Mutations at the interface of a minibinder with a PPC domain-containing protein

The surface covered by the binder centred on a lysine-rich β-strand of a PPC domain-containing protein from the Microgenomates group. This strand offered backbone groups for pairing, with tyrosine, leucine and glutamate side chains among its lysines.

Target sequence: MFYQKIDNSNFLIRVERGEEILSCLKKFCLKLKIKSGFFYGLGALDRVILANYNVSEKKYLEKKFKKSYELTNITGNISFFENDIVIHAHGTLADEKMMVVGGHFVEGVISGTAELYLTALPIKIFKKYDKETGLKLMDLSEKV

Starting 90-residue binder: DVEVVVTPSEDGTTIEIESDEYLDPWLRFSRSDLAADGRPPAERADEEVEYDAGVSVRVRETPEEVQVRETEPRPDGRRARIRIHLPAPD

Predicted starting complex, target first:
């Protein structure tokens, strides 16, 4: 993986063929001591795991896709749950017929490249487990 | 305590896991032991994994094995319930 710092808050990232995008991004965030942030990008994958969350049953269903895909969009954020960095991402993929699948992004192995833009925020943001939804929710201080 | 039920069928083989124990290191299943009608399941793109919220599951596959572990501690110490469906070979 390569990166370039644009300024104190902004980074360009390139994930190489054969690398897993989320694990590479996690290593980057640990090395650069990213407190929180958002990212988005695009690329090409040949192995991906997507999930859907059923809120009423509080269950994930994962599916593995093993063929060439255009990663038309990945969007996510970076926060903490307790002492662990958490990357929450969703993505969309298009096949050779331009048919689209999408969901919660669990894992993706780069076939060509992935190119990401990351904005770092200057504060730590934490997620907190929410019993009603069964999800780790962003714990923000103000309510409207 | 780790409970495992393996159910072969015409559509493939289902592995059901319920565990009070954290699943690390890997729980391993030989593909030959998962066979339905003498046909071991092969790695396919249409495999499915279902699990309860709060359980962080990783499934790894080789030509010989299907391997399952957890990667993050569970909130509140709940039981892990994991279902893996391996489709029948083509």
């Amino acid at each position: 993986m390569f990166y370039q710092k644009i300024d104190n808050s902004n980074f360009l990232i390139r994930v190489e063929r054969g690398e897993e995008i989320l694990s590479c991004l996690k290593k980057f965030c640990l090395k650069l001591k990213i407190k929180s942030g958002f990212f988005y990008g695009l690329g090409a994958l040949d192995r991906v795991i997507l999930a859907n969350y059923n809120v009423s049953e509080k269950k994930y269903l994962e599916k593995k896709f093993k063929k060439s895909y255009e990663l038309t969009n990945i969007t996510g954020n970076i926060s903490f749950f307790e002492n662990d960095i958490v990357i929450h991402a969703h993505g969309t993929l298009a096949d050779e017929k331009m048919m689209v699948v999408g969901g919660h992004f669990v894992e993706g192995v780069i076939s060509g490249t992935a190119e990401l833009y990351l904005t770092a925020l200057p504060i730590k943001i934490f997620k907190k487990y929410d019993k009603e939804t069964g999800l780790k929710l962003m714990d923000l201080s103000e309510k409207v | 305590d780790v409970e495992v039920v393996v159910t072969p069928s015409e559509d493939g083989t289902t592995i059901e896991i319920e565990s009070d124990e954290y699943l690390d290191p890997w729980l391993r299943f030989s593909r030959s032991d998962l066979a339905a009608d003498g046909r071991p399941p092969a790695e396919r793109a249409d495999e499915e994994v279902e699990y309860d919220a709060g359980v962080s599951v990783r499934v790894r596959e080789t030509p010989e094995e299907v391997q399952v572990r957890e990667t993050e501690p569970r909130p509140d110490g709940r039981r892990a319930r994991i279902r893996i469906h391996l489709p029948a070979p083509d």

All structures and effects described here were computed, and none was confirmed by experiment. In the starting model, the binder's fourth strand (residues 47–52) and the following loop ran antiparallel to target residues K58–K64. Each variant was built on the running best, initially the starting binder, and compared with it.

The E47W/Y51R variant replaced two residues in the binder's fourth strand. E47 had formed a salt bridge with target K64, while Y51 had paired with the backbone of target Y60, rested against Y60 and E62, and hydrogen-bonded to E62. The variant was predicted to bind more tightly and became the running best. W47 lay against target I49 and K64 and paired with the K64 backbone; R51 kept the Y60 contacts and formed a salt bridge with E62. Nearby, binder D46 gained contacts with target K64 and K66, although binder R44 came close to the like-charged K66. Added nonpolar contact and charge pairing may both have helped, but their contributions could not be separated.

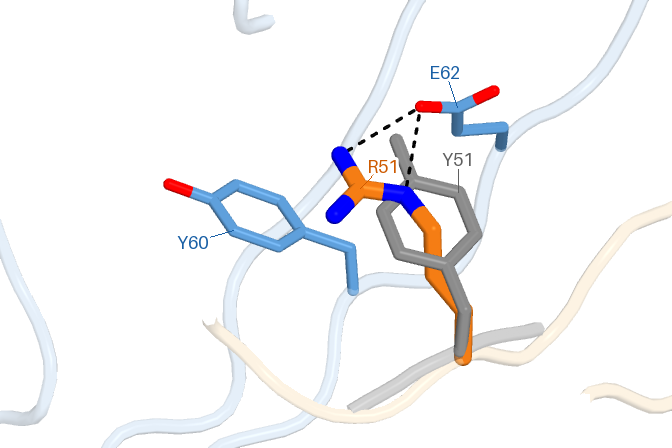
Y51R beside target Y60 and E62, with the old side chain in gray, the new one in orange and target residues in blue. The close-ups each come from a single predicted structure, whose polar contacts are dashed; the discussion ignores those that don't recur across predictions.

In E50R/E72P, the binder gave up glutamates that had formed salt bridges with target K59 and K136, respectively. Predicted binding was diminished, and the variant could not be placed reliably on the target. Arginine beside a lysine could be repelled, and proline cannot replace a charge pair, so either mutation might have been responsible.

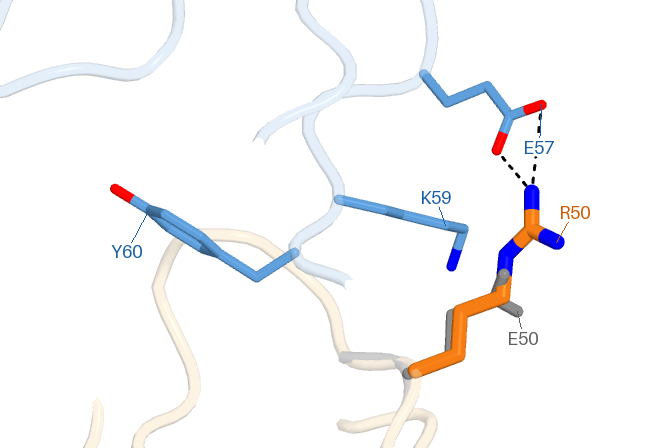
E50R with target E57, K59 and Y60.

Binder D52, at the end of the fourth strand, only grazed target K58 and K59. D52W was predicted to destabilize the complex severely, leaving its arrangement uncertain. The sparse original contacts did not explain this, though a bulky ring in place of a negative charge may suit these lysines poorly.

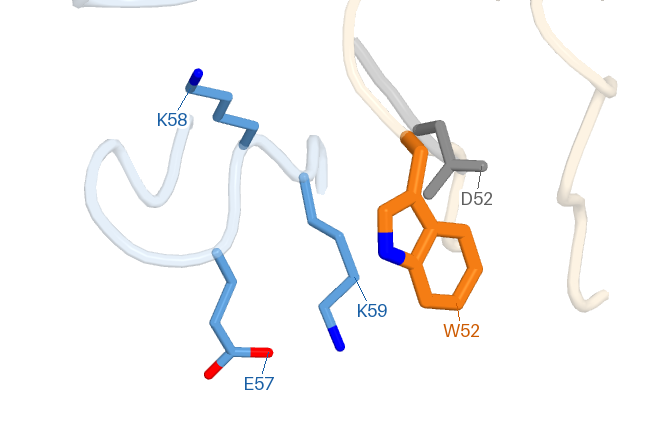
D52W with target E57, K58 and K59.

R51F/D52K removed the binder arginine that contacted target Y60 and E62, together with the aspartate near target K58 and K59. The pair was predicted to be highly damaging, and no dependable binding mode emerged. Phenylalanine lacks a polar group for E62, and the new lysine would sit near like charges; neither effect was isolated.

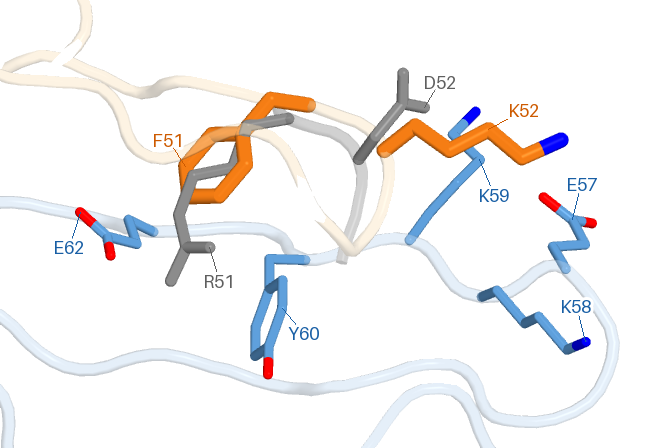
R51F/D52K with target E57, K58, K59, Y60 and E62.

V49A/E61D shortened side chains in adjacent binder strands. V49 had paired with the backbone of target E62, and E61, in the fifth strand, had formed a salt bridge with target K64. Much weaker binding was predicted, without a trustworthy model of the complex. Alanine favors strands less than valine, and aspartate might not reach K64, but the cause remained unresolved.

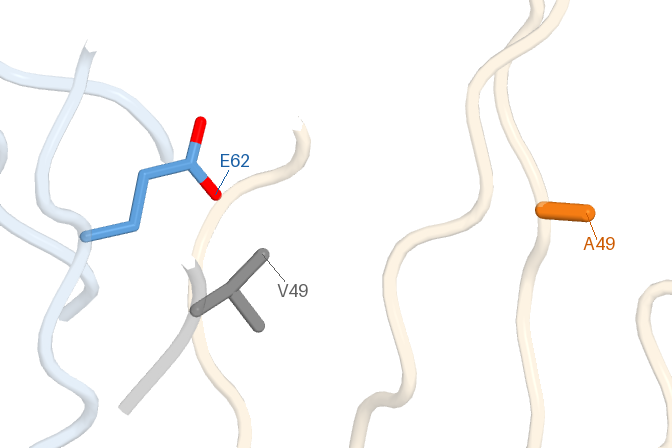
V49A, overlaid on the earlier design's pose, with target E62.

W47Y/A53D altered both ends of the paired segment. Binder W47 had contacted target I49 and K64, while binder A53 had nestled against target Y53, K58 and G134 and hydrogen-bonded to the K58 backbone. This combination was predicted to diminish binding sharply, and its position on the target was unclear. A carboxylate may fit poorly into the space around the alanine methyl group, although the smaller ring at 47 could also have contributed.

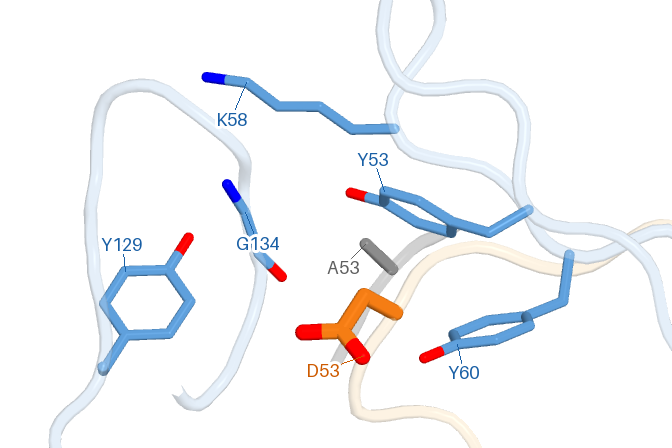
A53D with target Y53, K58, Y60, Y129 and G134.

V49M lengthened a binder residue that had engaged target E62 only through backbone pairing. It was predicted to stabilize the complex and was carried forward. Methionine preserved the pairing and also lay against E62, while binder E48 lost its salt bridge with target K63. The flexible side chain probably reached a surface that valine could not.

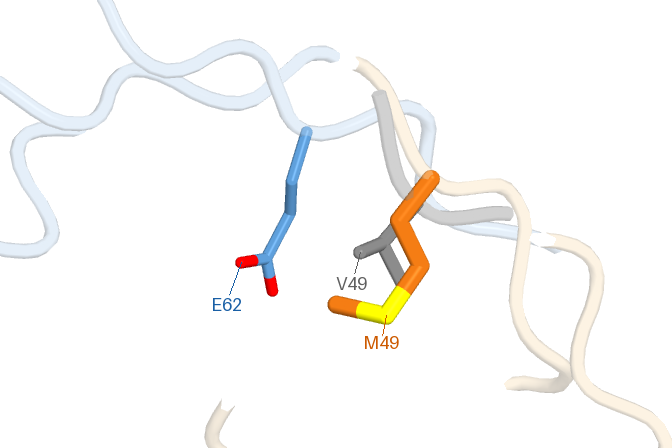
V49M with target E62.

E50L/E61K replaced the binder glutamates paired with target K59 and K64, respectively; E50 had also been close to the like-charged target E57. A large loss of binding was predicted, and no reliable complex was obtained. Removing both salt bridges while placing a positive charge near K64 was a plausible cause, though the mutations were not examined separately.

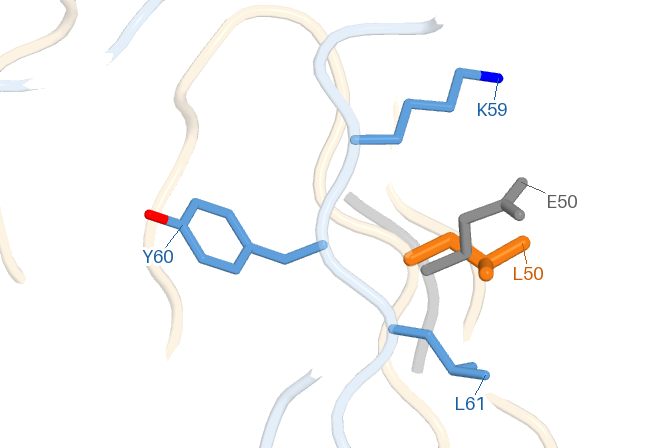
E50L, overlaid on the earlier design's pose, with target K59, Y60 and L61.

R51A truncated the binder side chain that lay along target Y60 and formed a salt bridge with target E62. The variant was predicted to bind far more weakly, with no well-defined placement. Alanine can still supply backbone hydrogen bonds, so the result suggested that this position also needed side-chain contacts, which both tyrosine and arginine had provided.

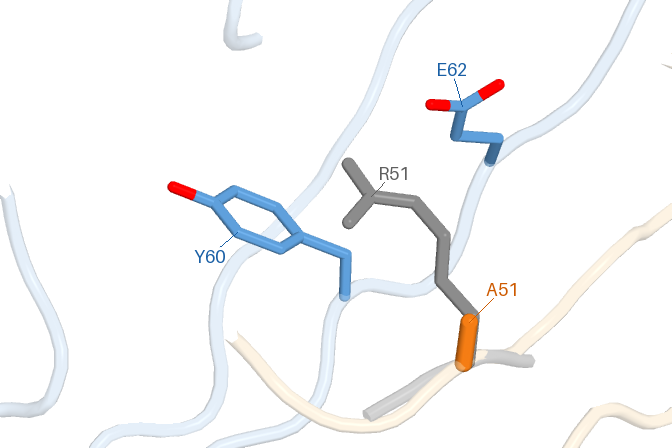
R51A with target Y60 and E62.

E48F put an aromatic ring into the fourth strand, where binder E48 had rested against target K63. The mutation was predicted to be damaging. F48 touched both target L61 and K63, so the contacts alone did not account for the decline. A negative charge may be more useful than a ring beside K63, even without a direct salt bridge.

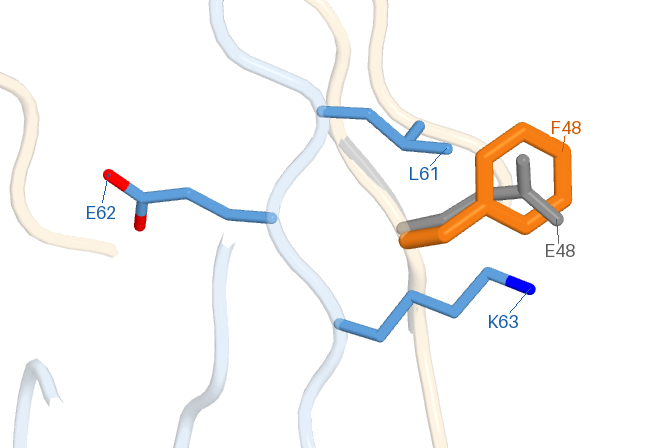
E48F with target L61, E62 and K63.

A45G removed a methyl group from the binder loop preceding the fourth strand, where A45 had only brushed target K64. It was predicted to boost binding, and the variant became the running best. The backbone of G45 formed a hydrogen bond with K64, perhaps because glycine allowed a loop conformation less accessible to residues with side chains.

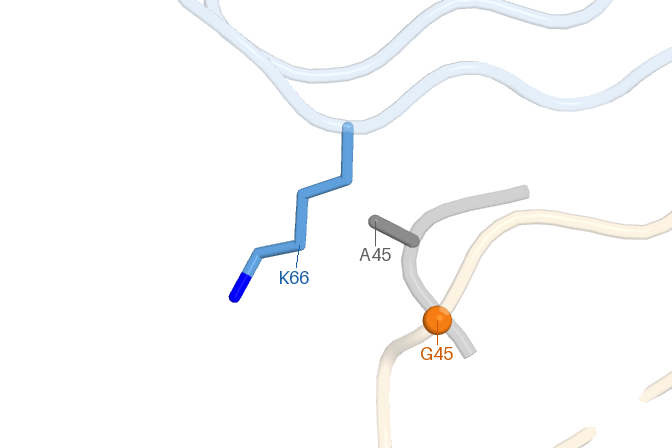
A45G with target K66.

E50Y exchanged the binder glutamate that lay against target K59 and formed a salt bridge with it, close to target E57. The complex was predicted to be greatly destabilized, and its geometry could not be established. With no accompanying mutation, this suggested that pairing with K59 outweighed any repulsion from E57, although the ring's bulk may also have interfered.

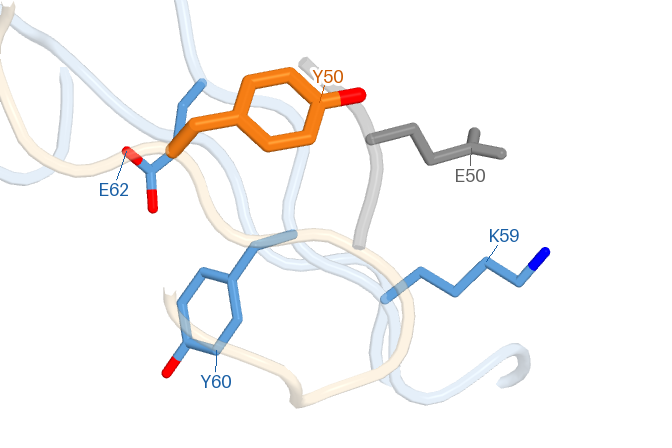
E50Y, overlaid on the earlier design's pose, with target K59, Y60 and E62.

W47Y was next examined alone, at a stage when binder W47 contacted target I49, E62 and K64. Weaker binding was predicted. Y47 retained the backbone pairing and side-chain contact with K64 but no longer reached I49 or E62, and binder E48 regained its salt bridge with target K63. The larger tryptophan ring apparently covered this patch better. The decline was milder than for W47Y/A53D, hinting that A53D had added to that loss, although the backgrounds differed.

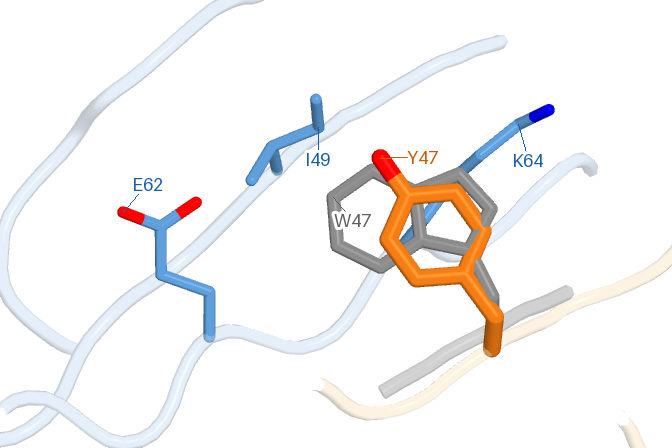
W47Y with target I49, E62 and K64.

G45S added a small polar side chain to the binder residue whose backbone hydrogen-bonded to target K64. It was predicted to diminish binding substantially. The binder shifted on the target, and S45 made only marginal contact with K64. Alanine had behaved similarly toward K64, suggesting that even a small side chain hindered this backbone interaction.

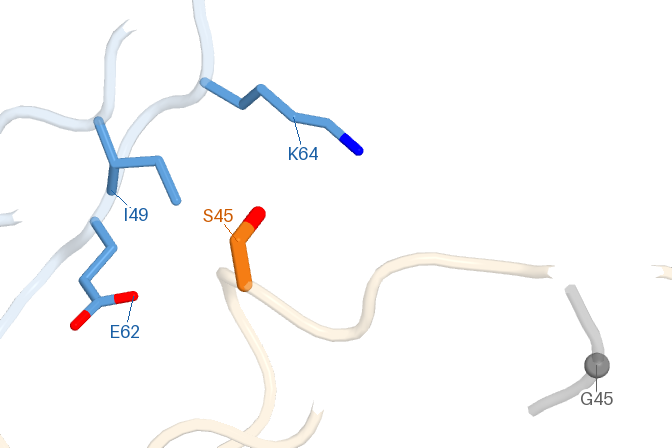
G45S with target I49, E62 and K64, with the old binder overlaid on the new pose.

Binder M49 had met target E62 through both backbone and side chain. M49F was predicted to be strongly damaging, and the binder's placement became uncertain. Hydrophobicity alone therefore seemed insufficient here: a rigid ring may not fit where methionine could bend and the smaller valine had been accommodated.

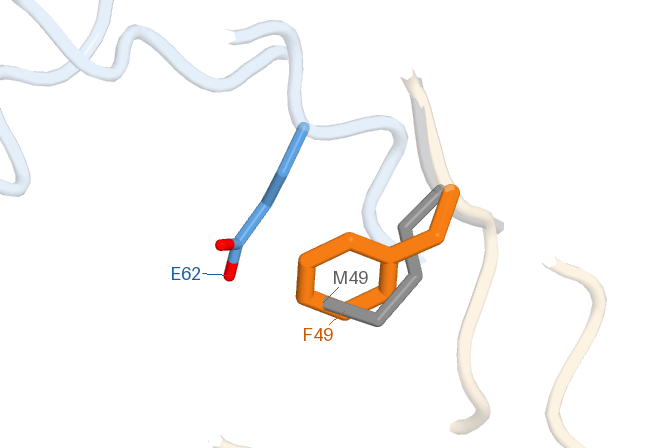
M49F with target E62.

D46E extended by one methylene a binder loop residue that had touched target K64 and F65 and hydrogen-bonded to the backbone of target K66. The variant was predicted to bind much more weakly and yielded no credible binding mode. Because the charge was unchanged, the short aspartate was probably needed to position that hydrogen bond or shape the loop.

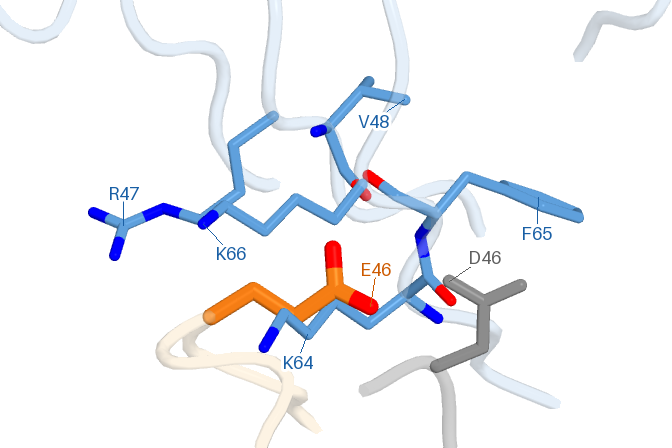
D46E, overlaid on the earlier design's pose, with target R47, V48, K64, F65 and K66.

E50D shortened the binder side chain that formed a salt bridge with target K59. This was predicted to destabilize the complex. D50 lost the bridge and merely skimmed target Y60 and L61. Elsewhere, binder D46 and P75 lost contact with target K64 and Y129, respectively, and binder R81 no longer lay near the like-charged K59. Together with E50Y, this suggested that position 50 needed both the charge and the reach of glutamate.

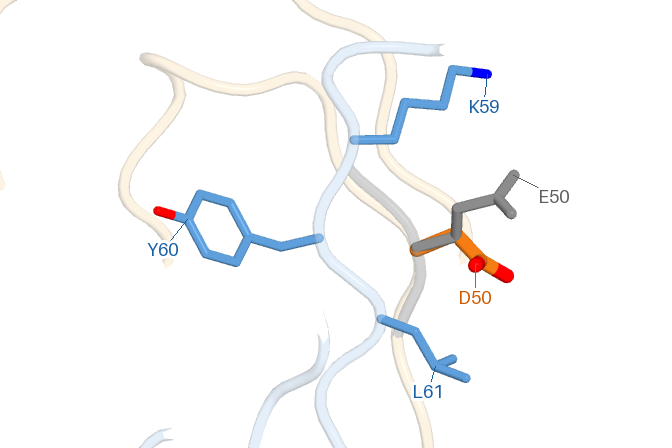
E50D with target K59, Y60 and L61.

R44D reversed the charge of a binder loop residue that had rested against the positively charged target K66. The mutation was predicted to be advantageous and was retained. D44 stayed against K66 and formed salt bridges with target R47, K64 and K66, probably turning local repulsion into attraction. The contact of binder D46 with K64 was lost, as was the close approach of binder R81 to target K59.

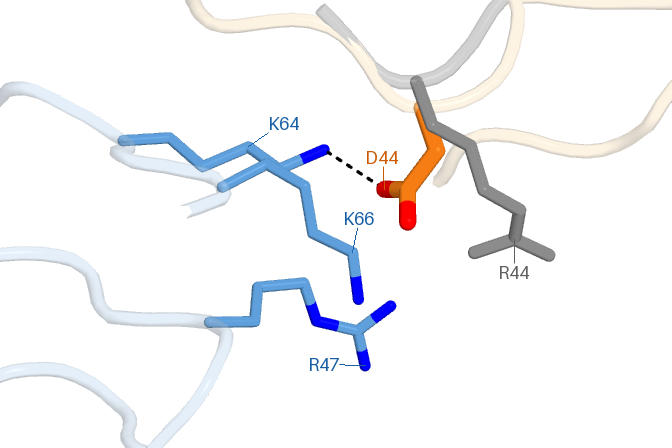
R44D with target R47, K64 and K66.

The overall best design combined R44D/A45G/E47W/M49 and R51, that is, the mutations R44D, A45G, E47W, V49M and Y51R. It was predicted to bind far more tightly than the starting binder, and its interface was modelled with confidence.

Final binder sequence: DVEVVVTPSEDGTTIEIESDEYLDPWLRFSRSDLAADGRPPAEDGDWEMERDAGVSVRVRETPEEVQVRETEPRPDGRRARIRIHLPAPD

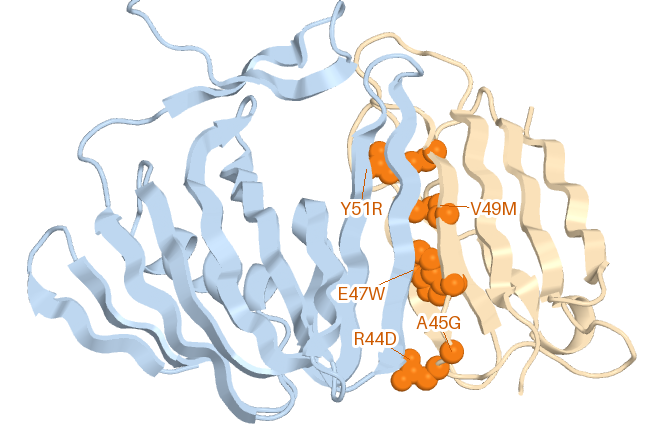
The complete final complex, with the target in pale blue, the binder in pale orange and side chains differing from the start as orange spheres.

The predictions favored a binder that paired with the backbone of target K58, Y60, E62 and K64 through its positions 53, 51, 49 and 47. Along this segment they favored a broad tryptophan at 47 over target I49, flexible methionine at 49, and a long, polar-tipped residue such as arginine at 51 for target Y60 and E62. A small alanine remained at 53, although its replacement was never examined alone. The preceding loop did best with aspartate at 44 facing the target's basic cluster, glycine at 45 and a short aspartate at 46. Glutamate was preferred at 50, reaching target K59, and at 48, beside target K63. Binder E61 and E72 paired with target K64 and K136, but were changed only alongside other residues. The predictions disfavored positive charge facing the target's lysines, aromatic rings at 48, 49, 50 or 52, a side chain at 45, truncation at 51, and exchanges between aspartate and glutamate at 46 or 50.